Minibinder variants against a cyanobacterial HAD family hydrolase

The target was a HAD family hydrolase from Cyanobacteriota.

Target sequence: MDTALSNFLFDFDGTLADSLSAIVLITNRLAPEFGFRPTPLAEVEALKGLTARQLIRYSGIPLLKIPALLRRVRAELSQQGGHITPCPGVIEVIRTLYAQHHTLAVVTSNSPATVEAFLAAHDLTHCFLSVDGGGTLFRKGKLIMRCLEKHQLVPRETVYVGDEIRDIDAAQFAGVRPVSVTWGFNSRPLLMKMSPDWLIDDPELLLAIADQL

Starting minibinder sequence: STLEEKLQRIREEFEEIFKAIDVVNKEDVADAARRAKKRGRDVDEAVADKKQEFRDNRDSLRKLIDELLAAAATITDEELDDKIINIYVEHR

Here is the predicted structure of the unmutated complex.
């Protein structure tokens, strides 16, 4: 059966790039300065089951210090540039989807410059039609809708691939189909509660999803 | 008062966030212009659209913060903390 061409919109952090490991190390180093307890590495996997609200309460960080912490974390991640490790198996799948002539784009809350540095470091820039991101205030669902409009993409032929429950919400808001990946920030049980159209453990399963659109 | 001190810290922290957002917005506008030019699209329209997007989102956050500060004298510290957490969760 011939595979129909599909549109794959990707989140960046936790989906294409393994930002979680870097963020855990940075936040643990900053924890004494900001007045909260570092997370032992053994506990990190369990925290993937928490919503953002639950994580804020669990961390014990003084609420008014959160914006300053996030600015420090973002600044230090930016200094890493294109050196952020790709999620295992993702680069090969991206190249295969591109070779099969699917449309690929990045839609992220992260800065486009950070994503473009990562793509350039892995010779992936040419694979992606666009990189859309914004300041900290943009809702991801609106970014997805803008990407659809800009490139005249059909929502029912489009998936949004992400690793957090907010990615499922964003996809549903924009009318595209959510594909949740389990290798990022949120655990499989948490993602399952939000009823994504697909829940996958292996990037290679994106090729199978392309066959089902 | 302690409440007024807490409210002043909230105002100051969010003003620093707005300054940081303004820096990022300028970079994103420049990126939008470069991408539009590379693709042969109307650069002025792309810039105007991105700027309007940022103004709308900035105004939305400002309104929420103003509502938070106006309510602060009539709600408990726990209710205030919940509202602050909601802002962070919705606008991170």

Nothing here was measured at the bench: the structures and all effects on binding were predicted by computation.

The first step made the substitution I17F in helix 1 of the binder, where the isoleucine rested against the target's P67. Predicted affinity fell relative to the start, which remained the working design. The variant could not be placed on the target with confidence, so its contacts were unknown. A rigid aromatic ring may have been too bulky for the space the isoleucine occupied.

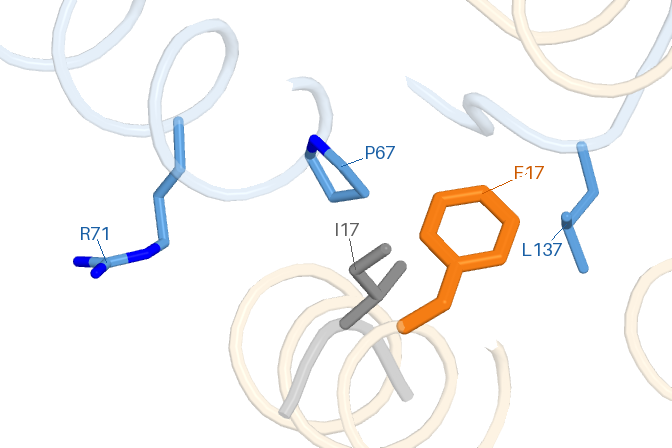
I17F is shown near target residues P67, R71 and L137, with the old side chain in gray, the new one in orange and the target's residues in blue. These views use one predicted model apiece and draw its polar contacts as dashes; the text counts only contacts that most of the models share.

Step two, N57L, changed a helix 2 asparagine that lay against L137 and F138 in a target loop. The variant underperformed in silico and was set aside. No reliable bound structure emerged. Although both target neighbours were hydrophobic, the result suggested that the polar amide offered something a leucine of similar size could not.

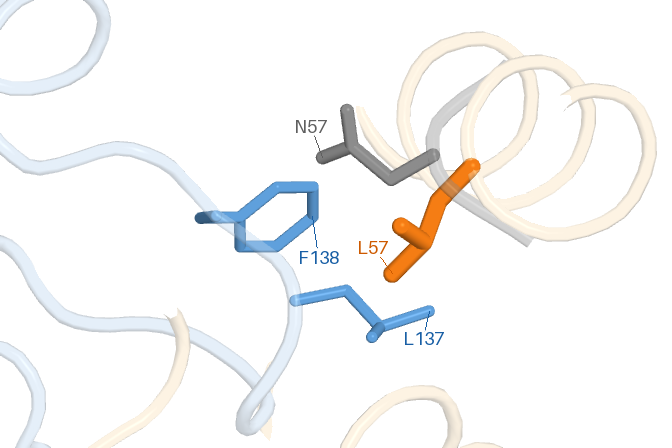
N57L is shown beside target residues L137 and F138, with the variant superimposed on the earlier design's pose.

In step three, D81L replaced a helix 3 aspartate that touched the target's L63. Computed binding went down, and the aspartate stayed. The variant's placement was too uncertain to explain why, though an exposed helix position may simply have suited a charged side chain better.

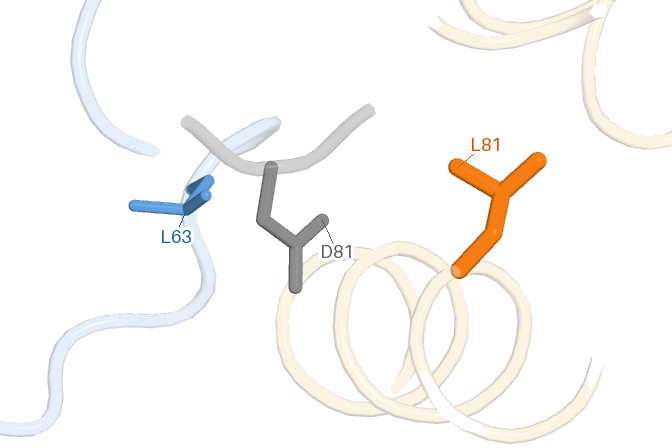
D81L appears next to the target's L63, with the variant overlaid on the earlier design's pose.

Step four was K6I, at a helix 1 lysine that only grazed the target's L64. The modelled interaction got weaker, so the substitution was dropped. There was no dependable complex to inspect, and the lysine's marginal contact did not account for the loss.

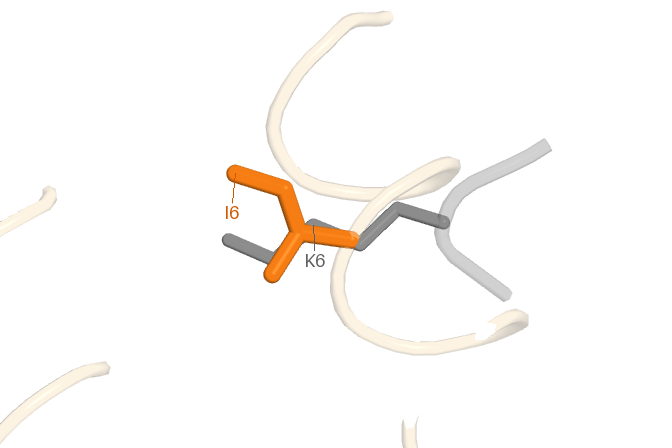
K6I is shown with no target residue near enough to be drawn.

Step five introduced Y88N in helix 3. The tyrosine had nestled among the target's L63, I66 and P67 and formed a hydrogen bond to the backbone of L63. Predicted affinity fell, and the working design kept its tyrosine. The variant had no well-defined binding mode. Asparagine can form hydrogen bonds too, but it was probably too short to reach the same backbone or cover the nonpolar patch.

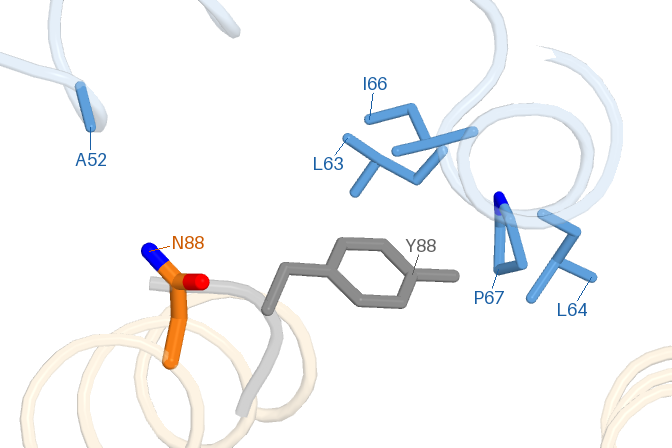
Y88N is shown among target residues A52, L63, L64, I66 and P67, with the variant placed in the earlier design's pose.

In step six, N86V altered a helix 3 asparagine that was hydrogen-bonded to the target's R53. This variant underperformed the working design in silico and was not kept. Its position on the target was unresolved, but valine's side chain cannot form a hydrogen bond, and its branched shape is a modest fit for a helix. Either might have contributed.

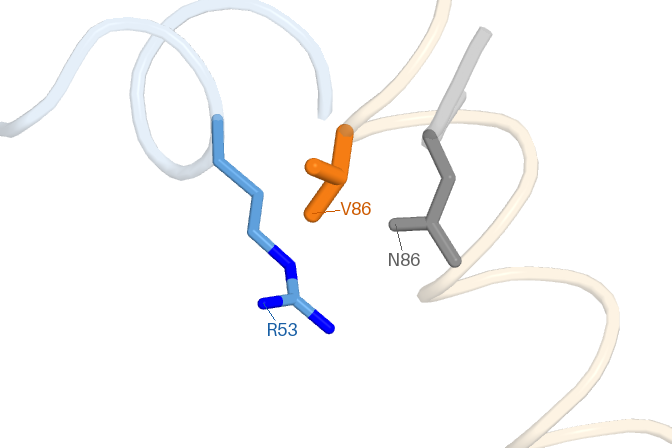
N86V is shown beside the target's R53.

Step seven, D28K, reversed the charge of a helix 1 aspartate that formed a hydrogen bond to the backbone of the target's G135. Computed binding went down, leaving the start as the working design. No trustworthy arrangement of the two chains was obtained. A carboxylate can accept a hydrogen bond from a backbone amide and a charged lysine cannot, so the substitution plausibly removed an anchor on this loop.

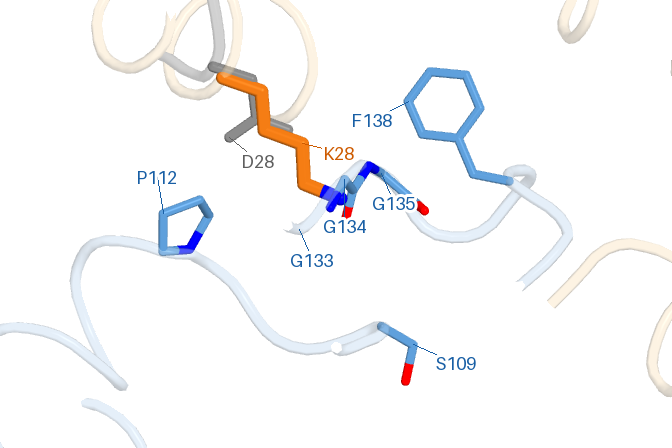
D28K is shown near target residues S109, P112, G133 to G135 and F138, with the variant superimposed on the earlier design's pose.

Step eight made E53M in helix 2, where the glutamate lay against the target's F138 and R146 and formed a salt bridge with the latter. Predicted affinity rose sharply, and the variant became the working design. The methionine kept both neighbours and also reached the target's L143. Elsewhere, binder F14 met target L64, binder D28 gained a salt bridge with target R74, and binder K50 formed a hydrogen bond to the backbone of target G133. The binder's I10 and I21 lost their contacts with target L64 and L137, respectively. A flexible nonpolar chain seemed to suit the surface around target F138 well enough to outweigh the lost salt bridge, although the wider adjustments may also have helped.

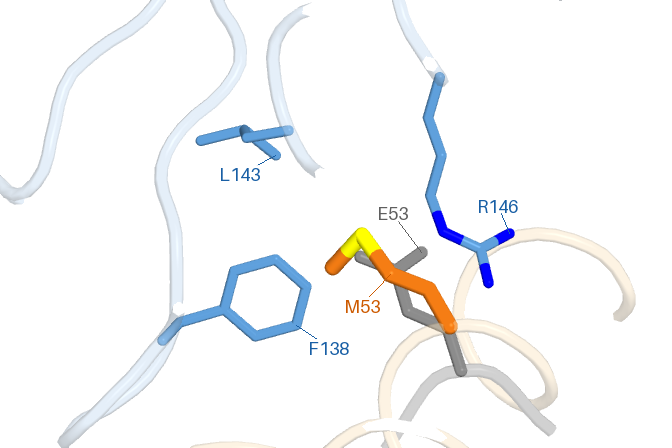
E53M is shown with target residues F138, L143 and R146.

Step nine added E13L to that design, at a helix 1 glutamate in contact with the target's L64. The modelled interaction got much stronger, and the substitution was carried forward alongside E53M. The leucine touched the same target residue, now joined there by binder E12, while binder F14 lost its contact. Binder I17 shifted from target P67 to L137, and binder A20 came up against P67. The likely reason was that leucine could cover a hydrophobic side chain without the cost of drawing a charge out of water, perhaps letting the helix settle more favorably.

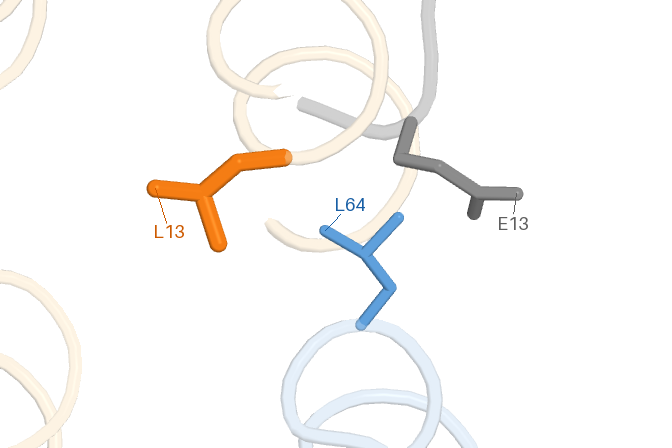
E13L is shown next to the target's L64.

Step ten applied N57L to the updated working design. Here the helix 2 asparagine touched the target's F138 and formed a hydrogen bond to the backbone of target L137. Computed binding went down steeply, and the asparagine was retained. The leucine lay against both target residues but made no hydrogen bond. Binder I21 and V24 lost contact with target T136, and V24 also left target R71, while binder E16 reached target P67 and binder E27 paired with target R74. Leucine had now fared worse in both backgrounds, which suggested that this loop needed a polar partner for its backbone more than extra hydrophobic cover.

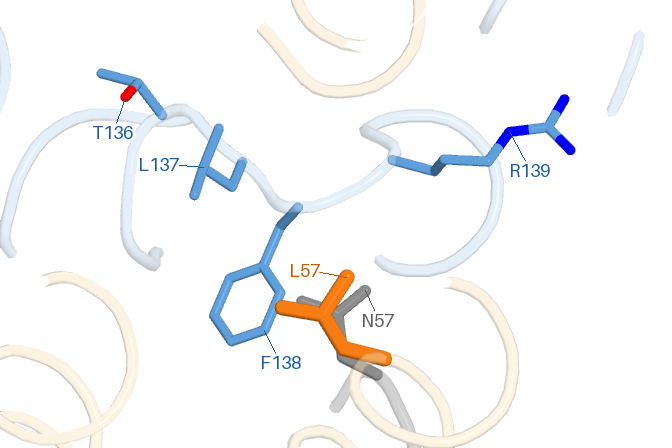
N57L is shown with target residues T136, L137, F138 and R139.

In step eleven, L61K replaced a helix 2 leucine that just brushed the target's L137. The variant underperformed in silico and was not adopted. The lysine leaned on L137 and formed a hydrogen bond to its backbone, and binder H91 gained main-chain hydrogen bonds with target K140 and G141. However, binder I21, V24 and F54 lost contact with target L137, T136 and G134, respectively. The added bonds may not have repaid the looser packing, or the cost of placing a positive charge near target R139.

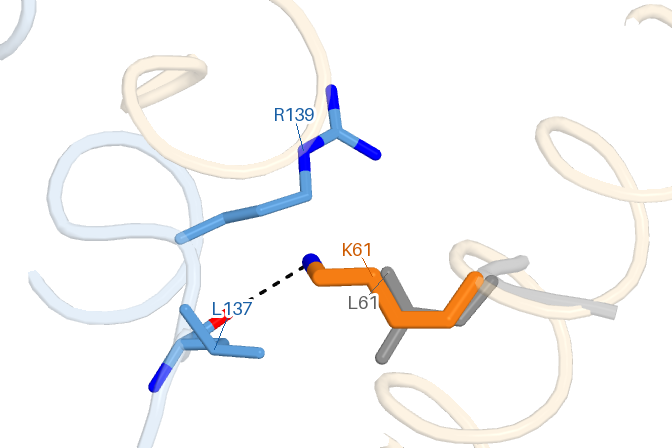
L61K is shown beside target residues L137 and R139.

Step twelve was R35V in helix 1. The arginine had lain along the target's P112 and E116, with a salt bridge to E116 and a hydrogen bond to the backbone of target V131. Predicted affinity stayed about level, and the working design was left as it was. The valine retained only a contact with E116, but binder R39 and R41 gained hydrogen bonds to the backbones of target F128 and L129, respectively. Those bonds may have compensated, or the original polar contacts may have been worth little in competition with water.

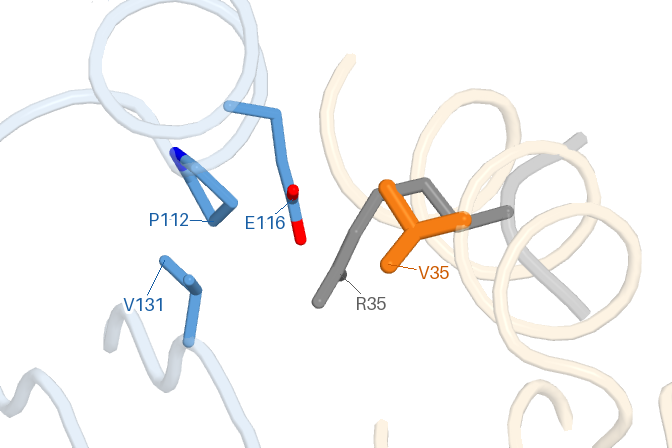
R35V is shown with target residues P112, E116 and V131.

Step thirteen, D82Y, changed a helix 3 aspartate that formed salt bridges with the target's R53 and R57. The modelled interaction got far weaker, so the aspartate remained. No convincing complex was predicted for the variant. A bulky, neutral ring presumably could not replace a compact negative charge beside these arginines.

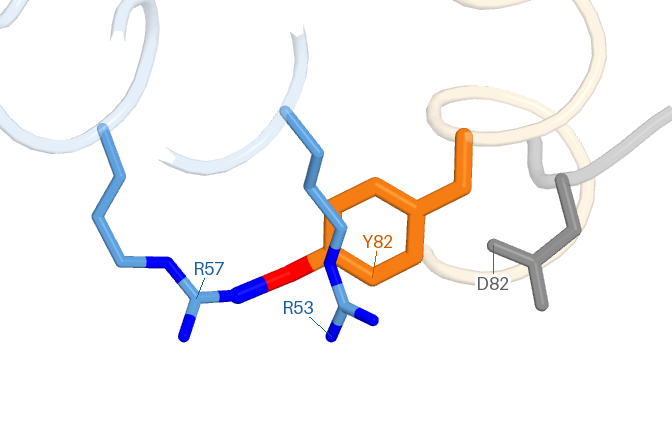
D82Y is shown near target residues R53 and R57.

In step fourteen, K50S shortened a helix 2 lysine that was hydrogen-bonded to the backbone of the target's G133. Computed binding went down, and the substitution was discarded. The serine made no lasting contact with the target. Binder I21 and V24 came away from target T136, and V24 from target R71, although binder I17, S60 and H91 gained contacts with target P67, R139 and R166, respectively. Serine probably lacked the reach to hold the loop backbone.

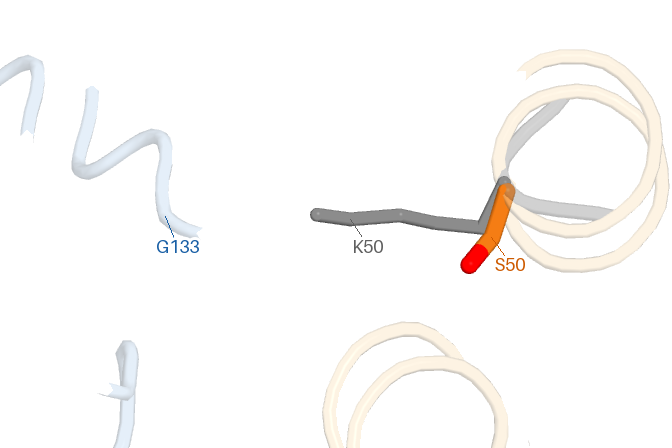
K50S is shown with the target's G133.

Step fifteen made I84M in helix 3, where the isoleucine sat against the target's L63. Predicted affinity fell, and the isoleucine was kept. The methionine still touched L63, while binder I17 gained a contact with target P67 and binder F54 lost one with target G134. These changes did not clearly explain the result, though a more flexible side chain may have cost more to hold in place.

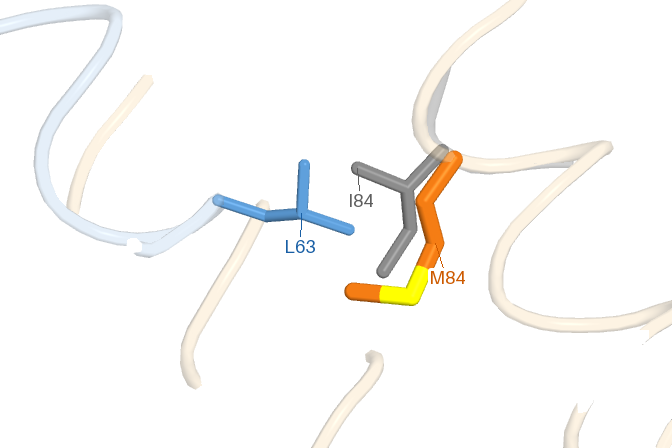
I84M is shown next to the target's L63.

The best design of the series carried E13L and E53M. It far outperformed the start in silico, and its interface was predicted with confidence.

Final sequence: STLEEKLQRIRELFEEIFKAIDVVNKEDVADAARRAKKRGRDVDEAVADKKQMFRDNRDSLRKLIDELLAAAATITDEELDDKIINIYVEHR

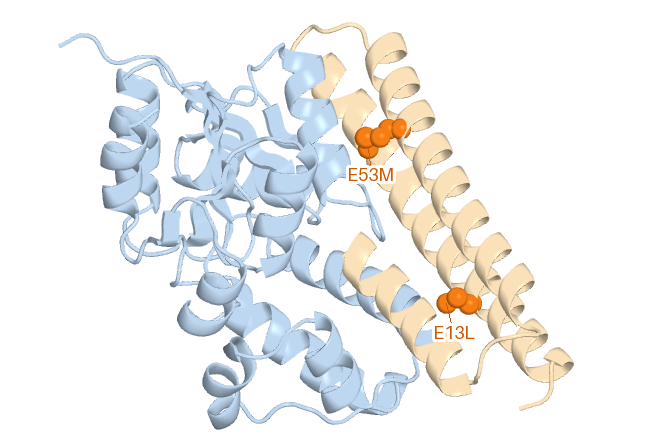
The whole final complex is shown with the target in pale blue, the binder in pale orange and the side chains that differ from the start, from E13L and E53M, as orange spheres.

Taken together, the predictions favored nonpolar side chains against two parts of the target. On the helical patch formed by target L63, L64, I66 and P67, they preferred leucine to glutamate at binder position 13, tyrosine to asparagine at 88, and isoleucine to methionine at 84. Against target F138 and R146, they preferred methionine to glutamate at binder position 53, even at the price of a salt bridge. Binder I21, V24, F54, I85 and V89 supplied further packing in the final model, but were never varied.

The predictions also favored keeping particular polar residues. Along the target loop from G133 to L137, these were an acid at binder position 28, a long hydrogen bond donor at 50 and an amide at 57, each engaging the target's backbone. Opposite target R53 and R57, they were an acid at binder position 82 and a hydrogen-bonding side chain at 86. Binder position 35 tolerated valine despite the arginine's extensive contacts.

The changes to avoid, on this computed evidence, were removing those polar partners, putting an aromatic ring at binder position 17, and placing lysine at 61. Added hydrophobicity was not favored everywhere, as K6I and D81L showed. It raised predicted affinity where a glutamate already lay against a nonpolar target side chain, and lowered it most where it displaced a hydrogen bond to the backbone of target L137 or the charge pairing with target R53 and R57.